# Mutating a minibinder against a maltogenic amylase C-terminal domain-containing protein

The target is a maltogenic amylase C-terminal domain-containing protein from Lentisphaerota.

Target sequence: MSVKANNDLMAVSAYRNGQEMLILVGNYARTPTTKIQITLPLNNPGKVLDLRTNADMKPTAQLVLNVMPGDFALVYVKGTE

Starting binder sequence: MSEELVEGLIEDIKKLVETGDYPKYKKMVKKIYDALPEENRELFDKIMSPYLKEFEKKLKKEEN

Here is the predicted structure of the unmutated complex.
């Protein structure tokens, strides 16, 4: 079971090992809609990090991202248990 | 972050490179390398650099 997204216009890939996840979101079709909400299969994310900006995100199971047309986002998630 | 996550990312990028706009994905690979935690960059580069070199060589032959 992977992640769920509220937008099927972007390519979403998720990689999981134990309590760690890496999420790649690509706006490869260049859609003008940039906002995407991704629901993680983790109950208590302890850390959510936007790797491209090195910014901490709200540690919730529901991520909100903005991906510009032709661009991508890369997010690291670590659960608490 | 674990090497398993980096390996999964690499496989996805290879698929994109082979199906799409190579100059765009070459730029993406560089951006991803720069975004990865320092401890994960060596593995990423070790696999991706030779892969892209061979892919470019293949494209050059196909021009003729």
């Amino acid at each position: 079971m992977s992640v769920k997204a509220n937008n099927d216009l972007m390519a979403v890939s998720a990689y999981r090992n134990g309590q760690e996840m890496l999420i790649l979101v690509g706006n490869y079709a260049r859609t003008p809609t940039t906002k995407i909400q991704i629901t993680l299969p983790l109950n208590n994310p302890g850390k959510v990090l936007d790797l491209r900006t090195n910014a901490d995100m709200k540690p919730t199971a529901q991520l909100v991202l903005n991906v510009m047309p032709g661009d991508f986002a890369l997010v690291y998630v670590k659960g608490t248990e | 972050m674990s090497e398993e996550l980096v390996e999964g990312l690499i496989e996805d990028i290879k698929k994109l490179v082979e199906t799409g706009d190579y100059p765009k994905y070459k730029k993406m690979v560089k951006k991803i390398y720069d975004a990865l935690p320092e401890e994960n960059r060596e593995l990423f580069d070790k696999i991706m650099s030779p892969y892209l070199k061979e892919f470019e060589k293949k494209l050059k032959k196909e021009e003729n």

All structures and binding outcomes here are computed predictions, with no measurements behind them.

## 1. K24L and E62L

The starting binder is the first template, the running best on which mutations are made. K24L replaces a lysine that grazes target Tyr28, and E62L a glutamate with no lasting target contact.

The pair is predicted to impair binding and is dropped. The binder sits differently, and neither leucine engages the target. Trading charges for hydrophobic surface may favor other placements.

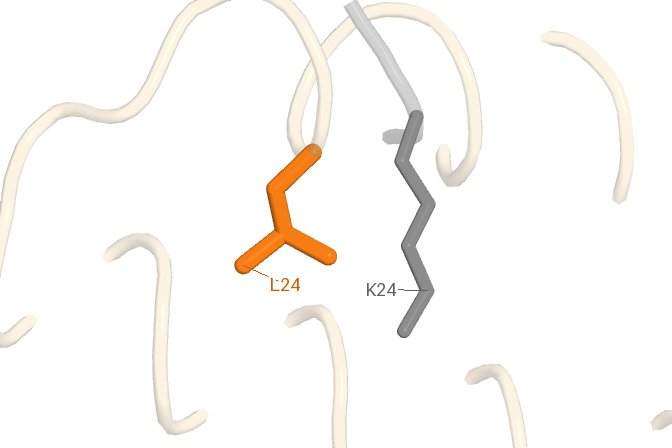
K24L, with the old binder overlaid on the new pose; close-ups show old side chains in gray, new ones in orange and any target residues in blue. These views use one predicted model apiece and draw its polar contacts as dashes; the text follows the consensus of the predictions, so the two can differ.

## 2. M28I and D45E

M28I changes a helix 2 methionine lying against target Tyr28 and Phe72, while D45E lengthens a side chain outside the interface.

Predicted binding is about the same, so the template stays. The binder takes another pose, in which neither new residue holds a target contact. The contacts do not explain why losing the methionine's packing costs so little.

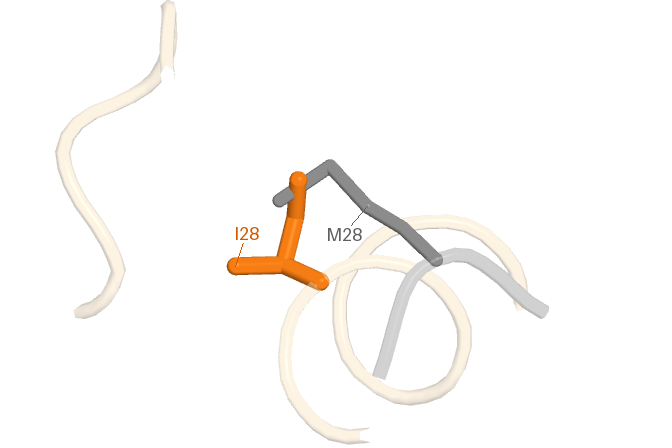
M28I, with the old binder overlaid on the new pose.

## 3. K24Y, Y25F and K31E

All three mutations fall on helix 2. Binder Lys24 brushes target Tyr28, and binder Tyr25 rests against it. Binder Lys31 lies on target Phe72, close to the like charge of target Arg52.

By the model, this design is more likely to bind, and it becomes the template. Binder Tyr24 packs against target Tyr28 and Gly70 and hydrogen-bonds to the latter's backbone, while binder Phe25 keeps its predecessor's contact. Binder Glu31 still meets target Phe72 and now forms a salt bridge with target Arg52. Turning repulsion into attraction plausibly helps, as does the new hydrogen bond, but their shares cannot be separated.

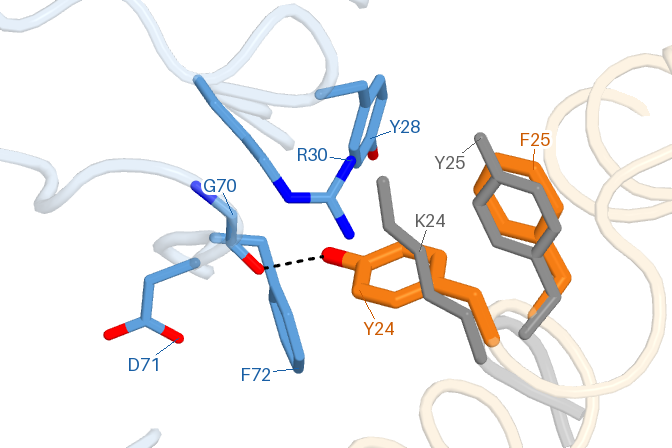
K24Y and Y25F, with target Tyr28, Arg30, Gly70, Asp71 and Phe72.

## 4. D12E and L36Y

D12E lengthens a helix 1 aspartate that hydrogen-bonds to target Ser13 and Tyr15. L36Y enlarges a loop residue that just reaches target Leu74.

Predicted binding falls sharply, and both are discarded. The model cannot place the binder with confidence, so there are no new contacts to interpret. An extra methylene could push the carboxylate past its partners, although the tyrosine may also be responsible.

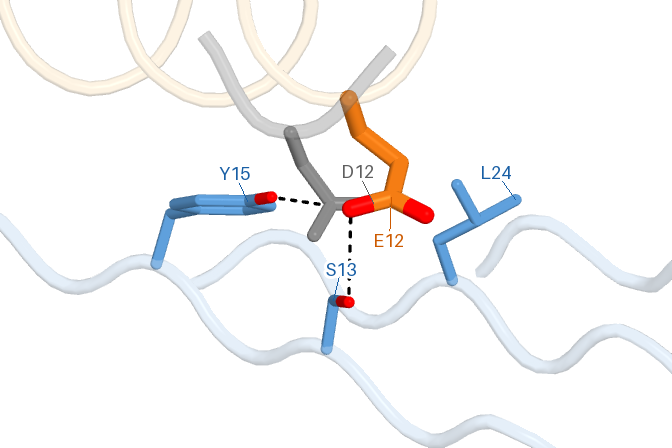
D12E, with target Ser13, Tyr15 and Leu24.

## 5. L9Y and Y24F

Binder Leu9 sits against target Leu22 and Leu24, and L9Y puts a ring there. Y24F removes the hydroxyl from the tyrosine bonded to the backbone of target Gly70.

The model rates this design far less likely to bind, and the template stands. The pose shifts: binder Tyr9 meets target Phe72, binder Phe24 leaves the interface, and the binder's N-terminal end loses contacts with target Arg16, Asn17 and Glu20. Added bulk and a missing hydrogen bond could each unseat the helices.

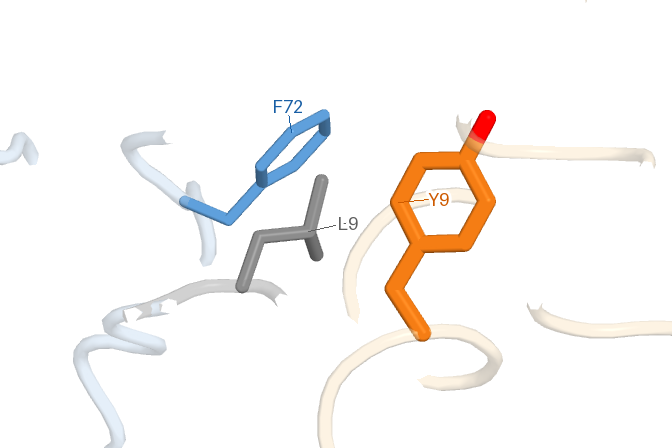
L9Y and target Phe72, with the old binder overlaid on the new pose.

## 6. L5Y, D12Y and E31F

L5Y replaces a leucine nestled among target Tyr15, Arg16, Asn17, Glu20, Met21, Leu22 and Tyr76. D12Y replaces the hydrogen-bond partner of target Ser13 and Tyr15, and E31F the salt-bridge partner of target Arg52.

Together they are predicted to impair binding severely, and none is kept. In a different pose, neither tyrosine holds the target, while binder Phe31 retains only the packing against target Phe72. The rings probably cannot reproduce the leucine's fit or the carboxylates' polar pairing.

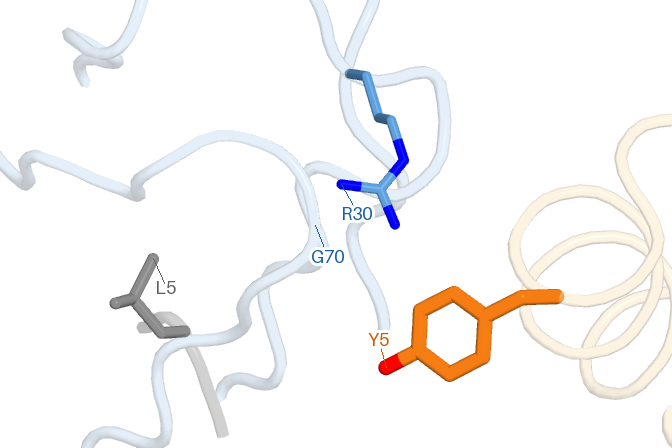
L5Y and target Arg30 and Gly70, with the old binder overlaid on the new pose.

## 7. I32F and A35L

These mutations enlarge binder Ile32, which touches target Phe72, and binder Ala35, which touches target Leu51 and Arg52.

Binding becomes much less likely in the model, so the template is unchanged. Both new residues reach further, Phe32 to target Leu24 and Leu35 to target Phe72 and Leu74. However, binder Tyr24 loses target Tyr28, and binder Met28 loses target Leu24. Bulk at one end of helix 2 may lever the other end away, so local gains can mislead.

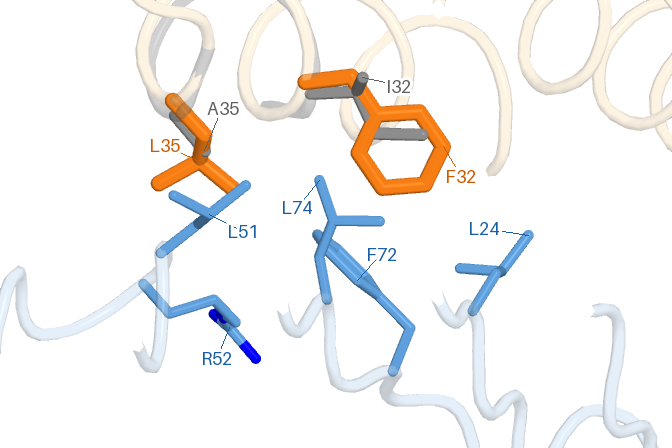
A35L and I32F, with target Leu24, Leu51, Arg52, Phe72 and Leu74.

## 8. G8A and M28E

G8A adds a methyl group where the binder skims target Tyr15. M28E puts a charge where methionine contacts target Leu24, Tyr28 and Phe72.

A large loss of binding is predicted, and the design is set aside. No reliable pose emerges. Burying a carboxylate among nonpolar side chains is costly and may be the cause, though crowding by the alanine remains possible.

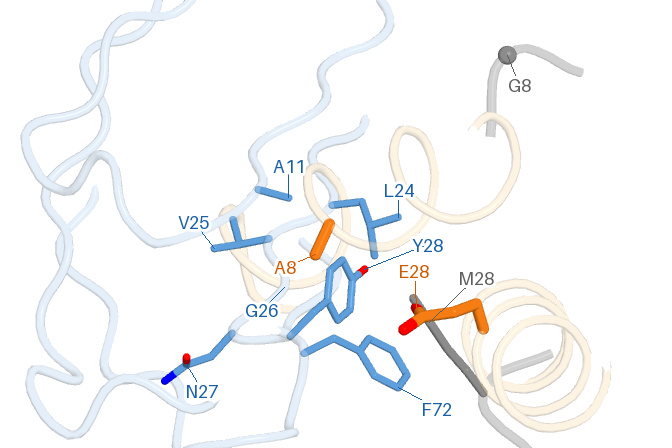
M28E and G8A overlaid on the earlier pose, with target residues including Leu24, Tyr28 and Phe72.

## 9. M1F, E4K and D12N

Binder Met1 leans on target Leu22 and Tyr76. Binder Glu4 hydrogen-bonds to target Asn17, and binder Asp12 to target Ser13 and Tyr15.

Making M1F, E4K and D12N is predicted to impair binding greatly, so the template remains. Binder Phe1 adds target Leu51, but Lys4 and Asn12 lack their predecessors' hydrogen bonds. Binder Ser2 and Leu5 also lose contacts, and binder Glu31 nears the like charge of target Asp71. The extra packing apparently cannot pay for a disrupted polar network.

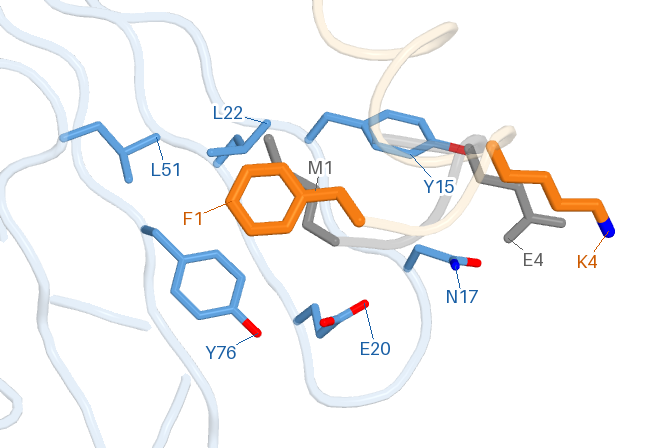
M1F and E4K, with target Tyr15, Asn17, Glu20, Leu22, Leu51 and Tyr76.

## 10. S2E, M28V and E31Y

S2E replaces a serine hydrogen-bonded to target Asn17 and Glu20. M28V shortens the side chain spanning target Leu24, Tyr28 and Phe72, and E31Y removes the charge paired with target Arg52.

This design is far less likely to bind, by the model, and is rejected. The binder relocates, with its Glu2 and Tyr31 disengaged and its Val28 only grazing target Leu24. Repulsion from target Glu20, shorter reach and the lost salt bridge are all plausible causes.

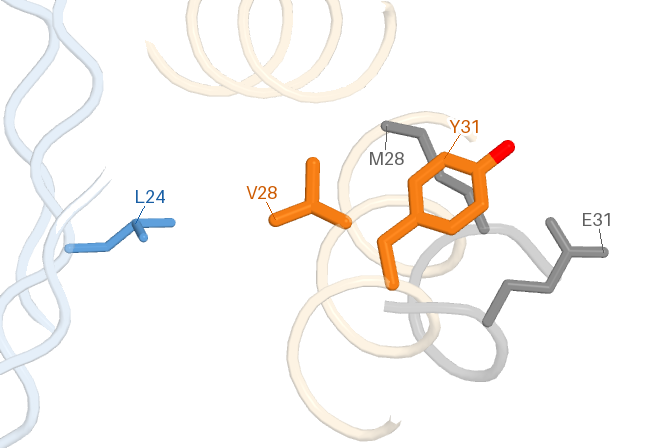
M28V, E31Y and target Leu24, with the old binder overlaid on the new pose.

## 11. E7K and L16K

Two lysines enter helix 1. E7K replaces a residue outside the interface, and L16K one resting on target Tyr28.

The pair is predicted to improve binding and is carried forward. Binder Lys7 stays free, and binder Lys16 still meets target Tyr28, as lysine's long hydrocarbon stem allows. Binder Leu9 loses its contact with target Leu24. These contacts offer no clear reason for the gain.

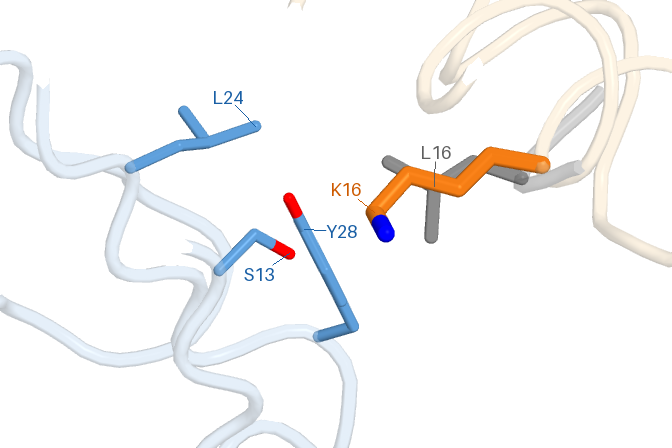
L16K, with target Ser13, Leu24 and Tyr28.

## 12. I13L, E54A and E63N

I13L lies in helix 1, E54A in helix 3 and E63N in the tail. None of the old residues touches the target consistently.

The model finds binding more likely, making this the new template. Binder Leu13 lightly touches target Leu24, while the other two stay clear. So small a contact explains little; internal packing or the reduced negative charge might contribute.

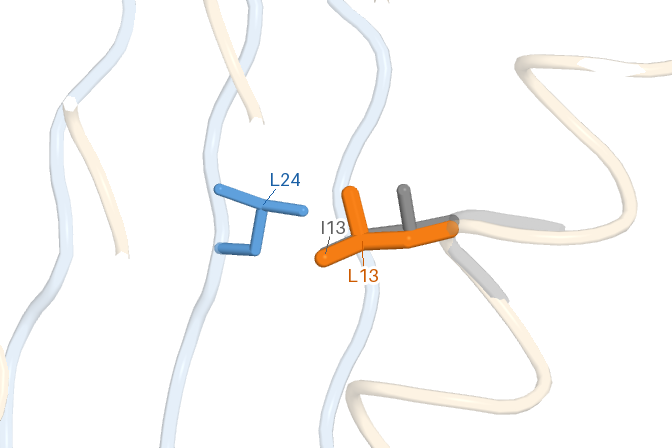
I13L, with target Leu24.

## 13. R41K and Y51H

R41K and Y51H alter helix 3 residues that have no regular partner on the target.

They are predicted to impair binding heavily and are not retained. The binder adopts another pose, where its His51 lies against target Tyr15 and hydrogen-bonds to the backbone of target Arg16. Helix 1 occupies that patch in the template, so the new contacts probably come at the expense of the old interface.

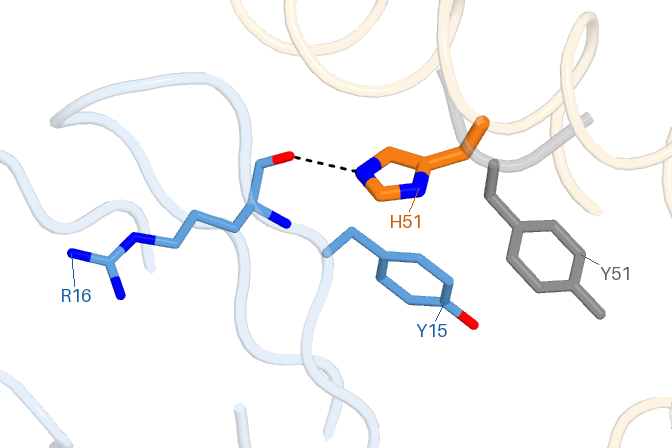
Y51H and target Tyr15 and Arg16, with the old binder overlaid on the new pose.

## 14. E4A, L9I and K16H

Along helix 1, E4A trims a residue touching target Asn17, L9I reshapes one touching target Tyr15 and Leu22, and K16H replaces one touching target Tyr28.

By the model, the result is less likely to bind, and the template holds. In a changed pose, binder Ile9 meets target Phe72, while binder Ala4 and His16 lose touch. Isoleucine branches nearer the backbone than leucine and may fit less well, but its effect is not isolated.

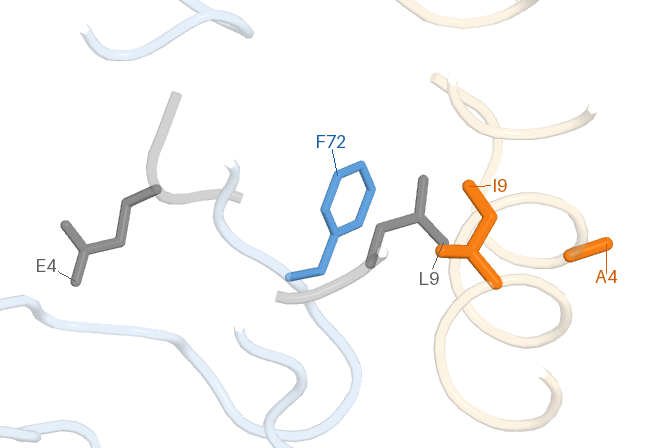
L9I, E4A and target Phe72, with the old binder overlaid on the new pose.

## 15. K30E, D34E and Y51H

K30E and D34E on helix 2 accompany Y51H on helix 3, all at positions without lasting target contacts.

Predicted binding drops steeply, and the mutations are discarded. The pose changes, and binder His51 again finds target Tyr15 and the backbone of target Arg16. The repeat casts suspicion on Y51H, though it is never tested alone. Binder Tyr51 may support the binder's own fold.

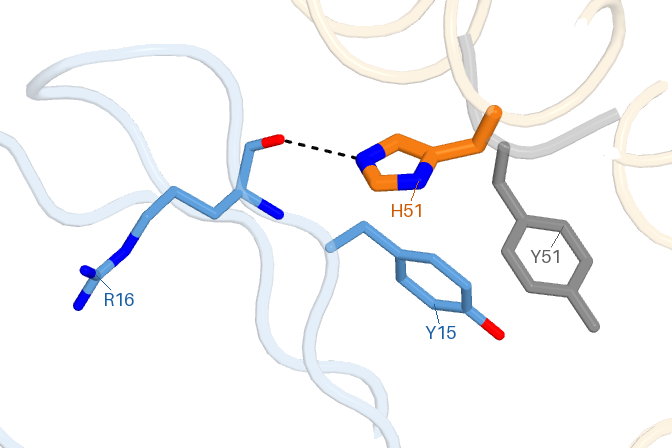
Y51H beside target Tyr15 and Arg16, with the old binder overlaid on the new pose.

## 16. D34E and K57E

D34E is now paired with K57E, a charge reversal on helix 3. Neither old residue engages the target.

The predicted likelihood of binding hardly moves, and the template is kept. Both glutamates remain outside the interface, which suggests that D34E is not the main problem in design 15.

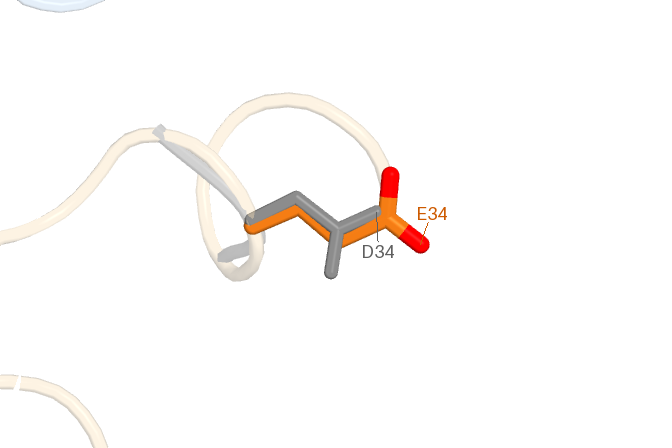
A close-up of D34E.

## 17. L5I, L13Y and I32L

L5I alters the leucine seated among target Tyr15, Leu22, Tyr76 and their neighbors. L13Y enlarges a residue grazing target Leu24, and I32L reshapes one on target Phe72.

The model makes this design much less likely to bind, and it is dropped. The binder lies differently: its Tyr13 hydrogen-bonds to target Tyr15 and its Leu32 adds target Leu24, but its Ile5 has no stable contact. Those gains probably cannot replace the leucine's extensive packing.

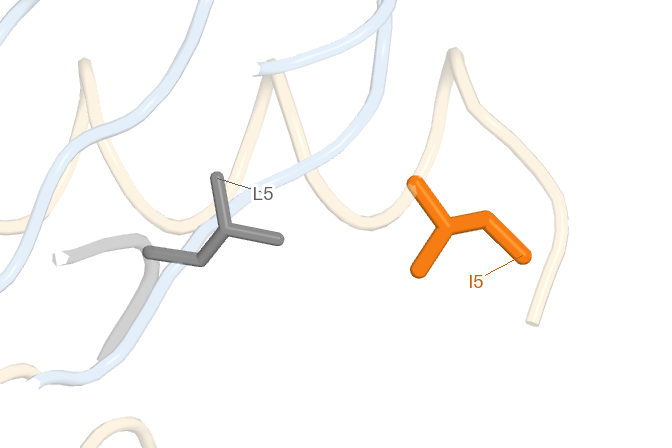
L5I, with the old binder overlaid on the new pose.

## The resulting binder

Design 12 is the best overall. It carries E7K, I13L, L16K, K24Y, Y25F, K31E, E54A and E63N. By the model, it is far more likely to bind than the start, and its interface is predicted with confidence.

Final sequence: MSEELVKGLIEDLKKKVETGDYPYFKKMVKEIYDALPEENRELFDKIMSPYLKAFEKKLKKENN

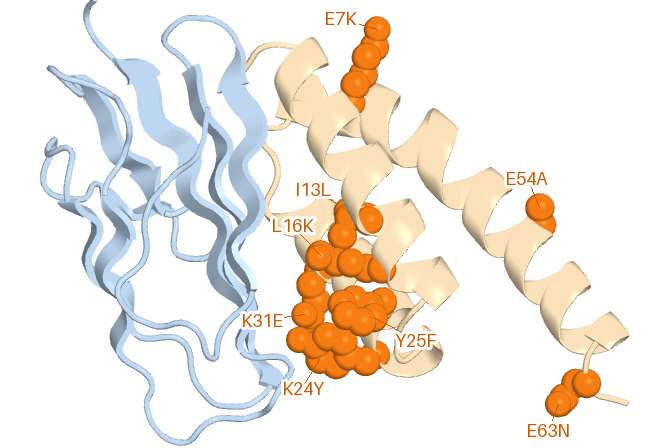
The final complex, with the target pale blue, the binder pale orange and side chains that differ from the start as orange spheres.

## What the predictions favor

Since every design combines mutations, preferences at single positions are inferences. On binder helix 1, the predictions favor leucines at 5 and 9 against target Tyr15 and Leu22, with binder Met1 nearby on target Leu22 and Tyr76. Short polar side chains flank the leucines: binder Ser2 bonds to target Asn17 and Glu20, and binder Asp12 to target Ser13 and Tyr15.

Around target Tyr28, they favor binder Lys16, Phe25 and Tyr24, the last also bonding to the backbone of target Gly70. Binder Met28 and Ile32 give nonpolar cover to target Phe72. An acid at binder position 31 complements target Arg52, and a small alanine at 35 fits beside target Leu51.

The predictions argue against added bulk at binder positions 5, 9, 32 and 35, isoleucine at 5 or 9, a negative charge at 2 or 28, and replacing binder Asp12, Glu31 or Tyr51. A new contact is worth having only if both helices stay seated on the target.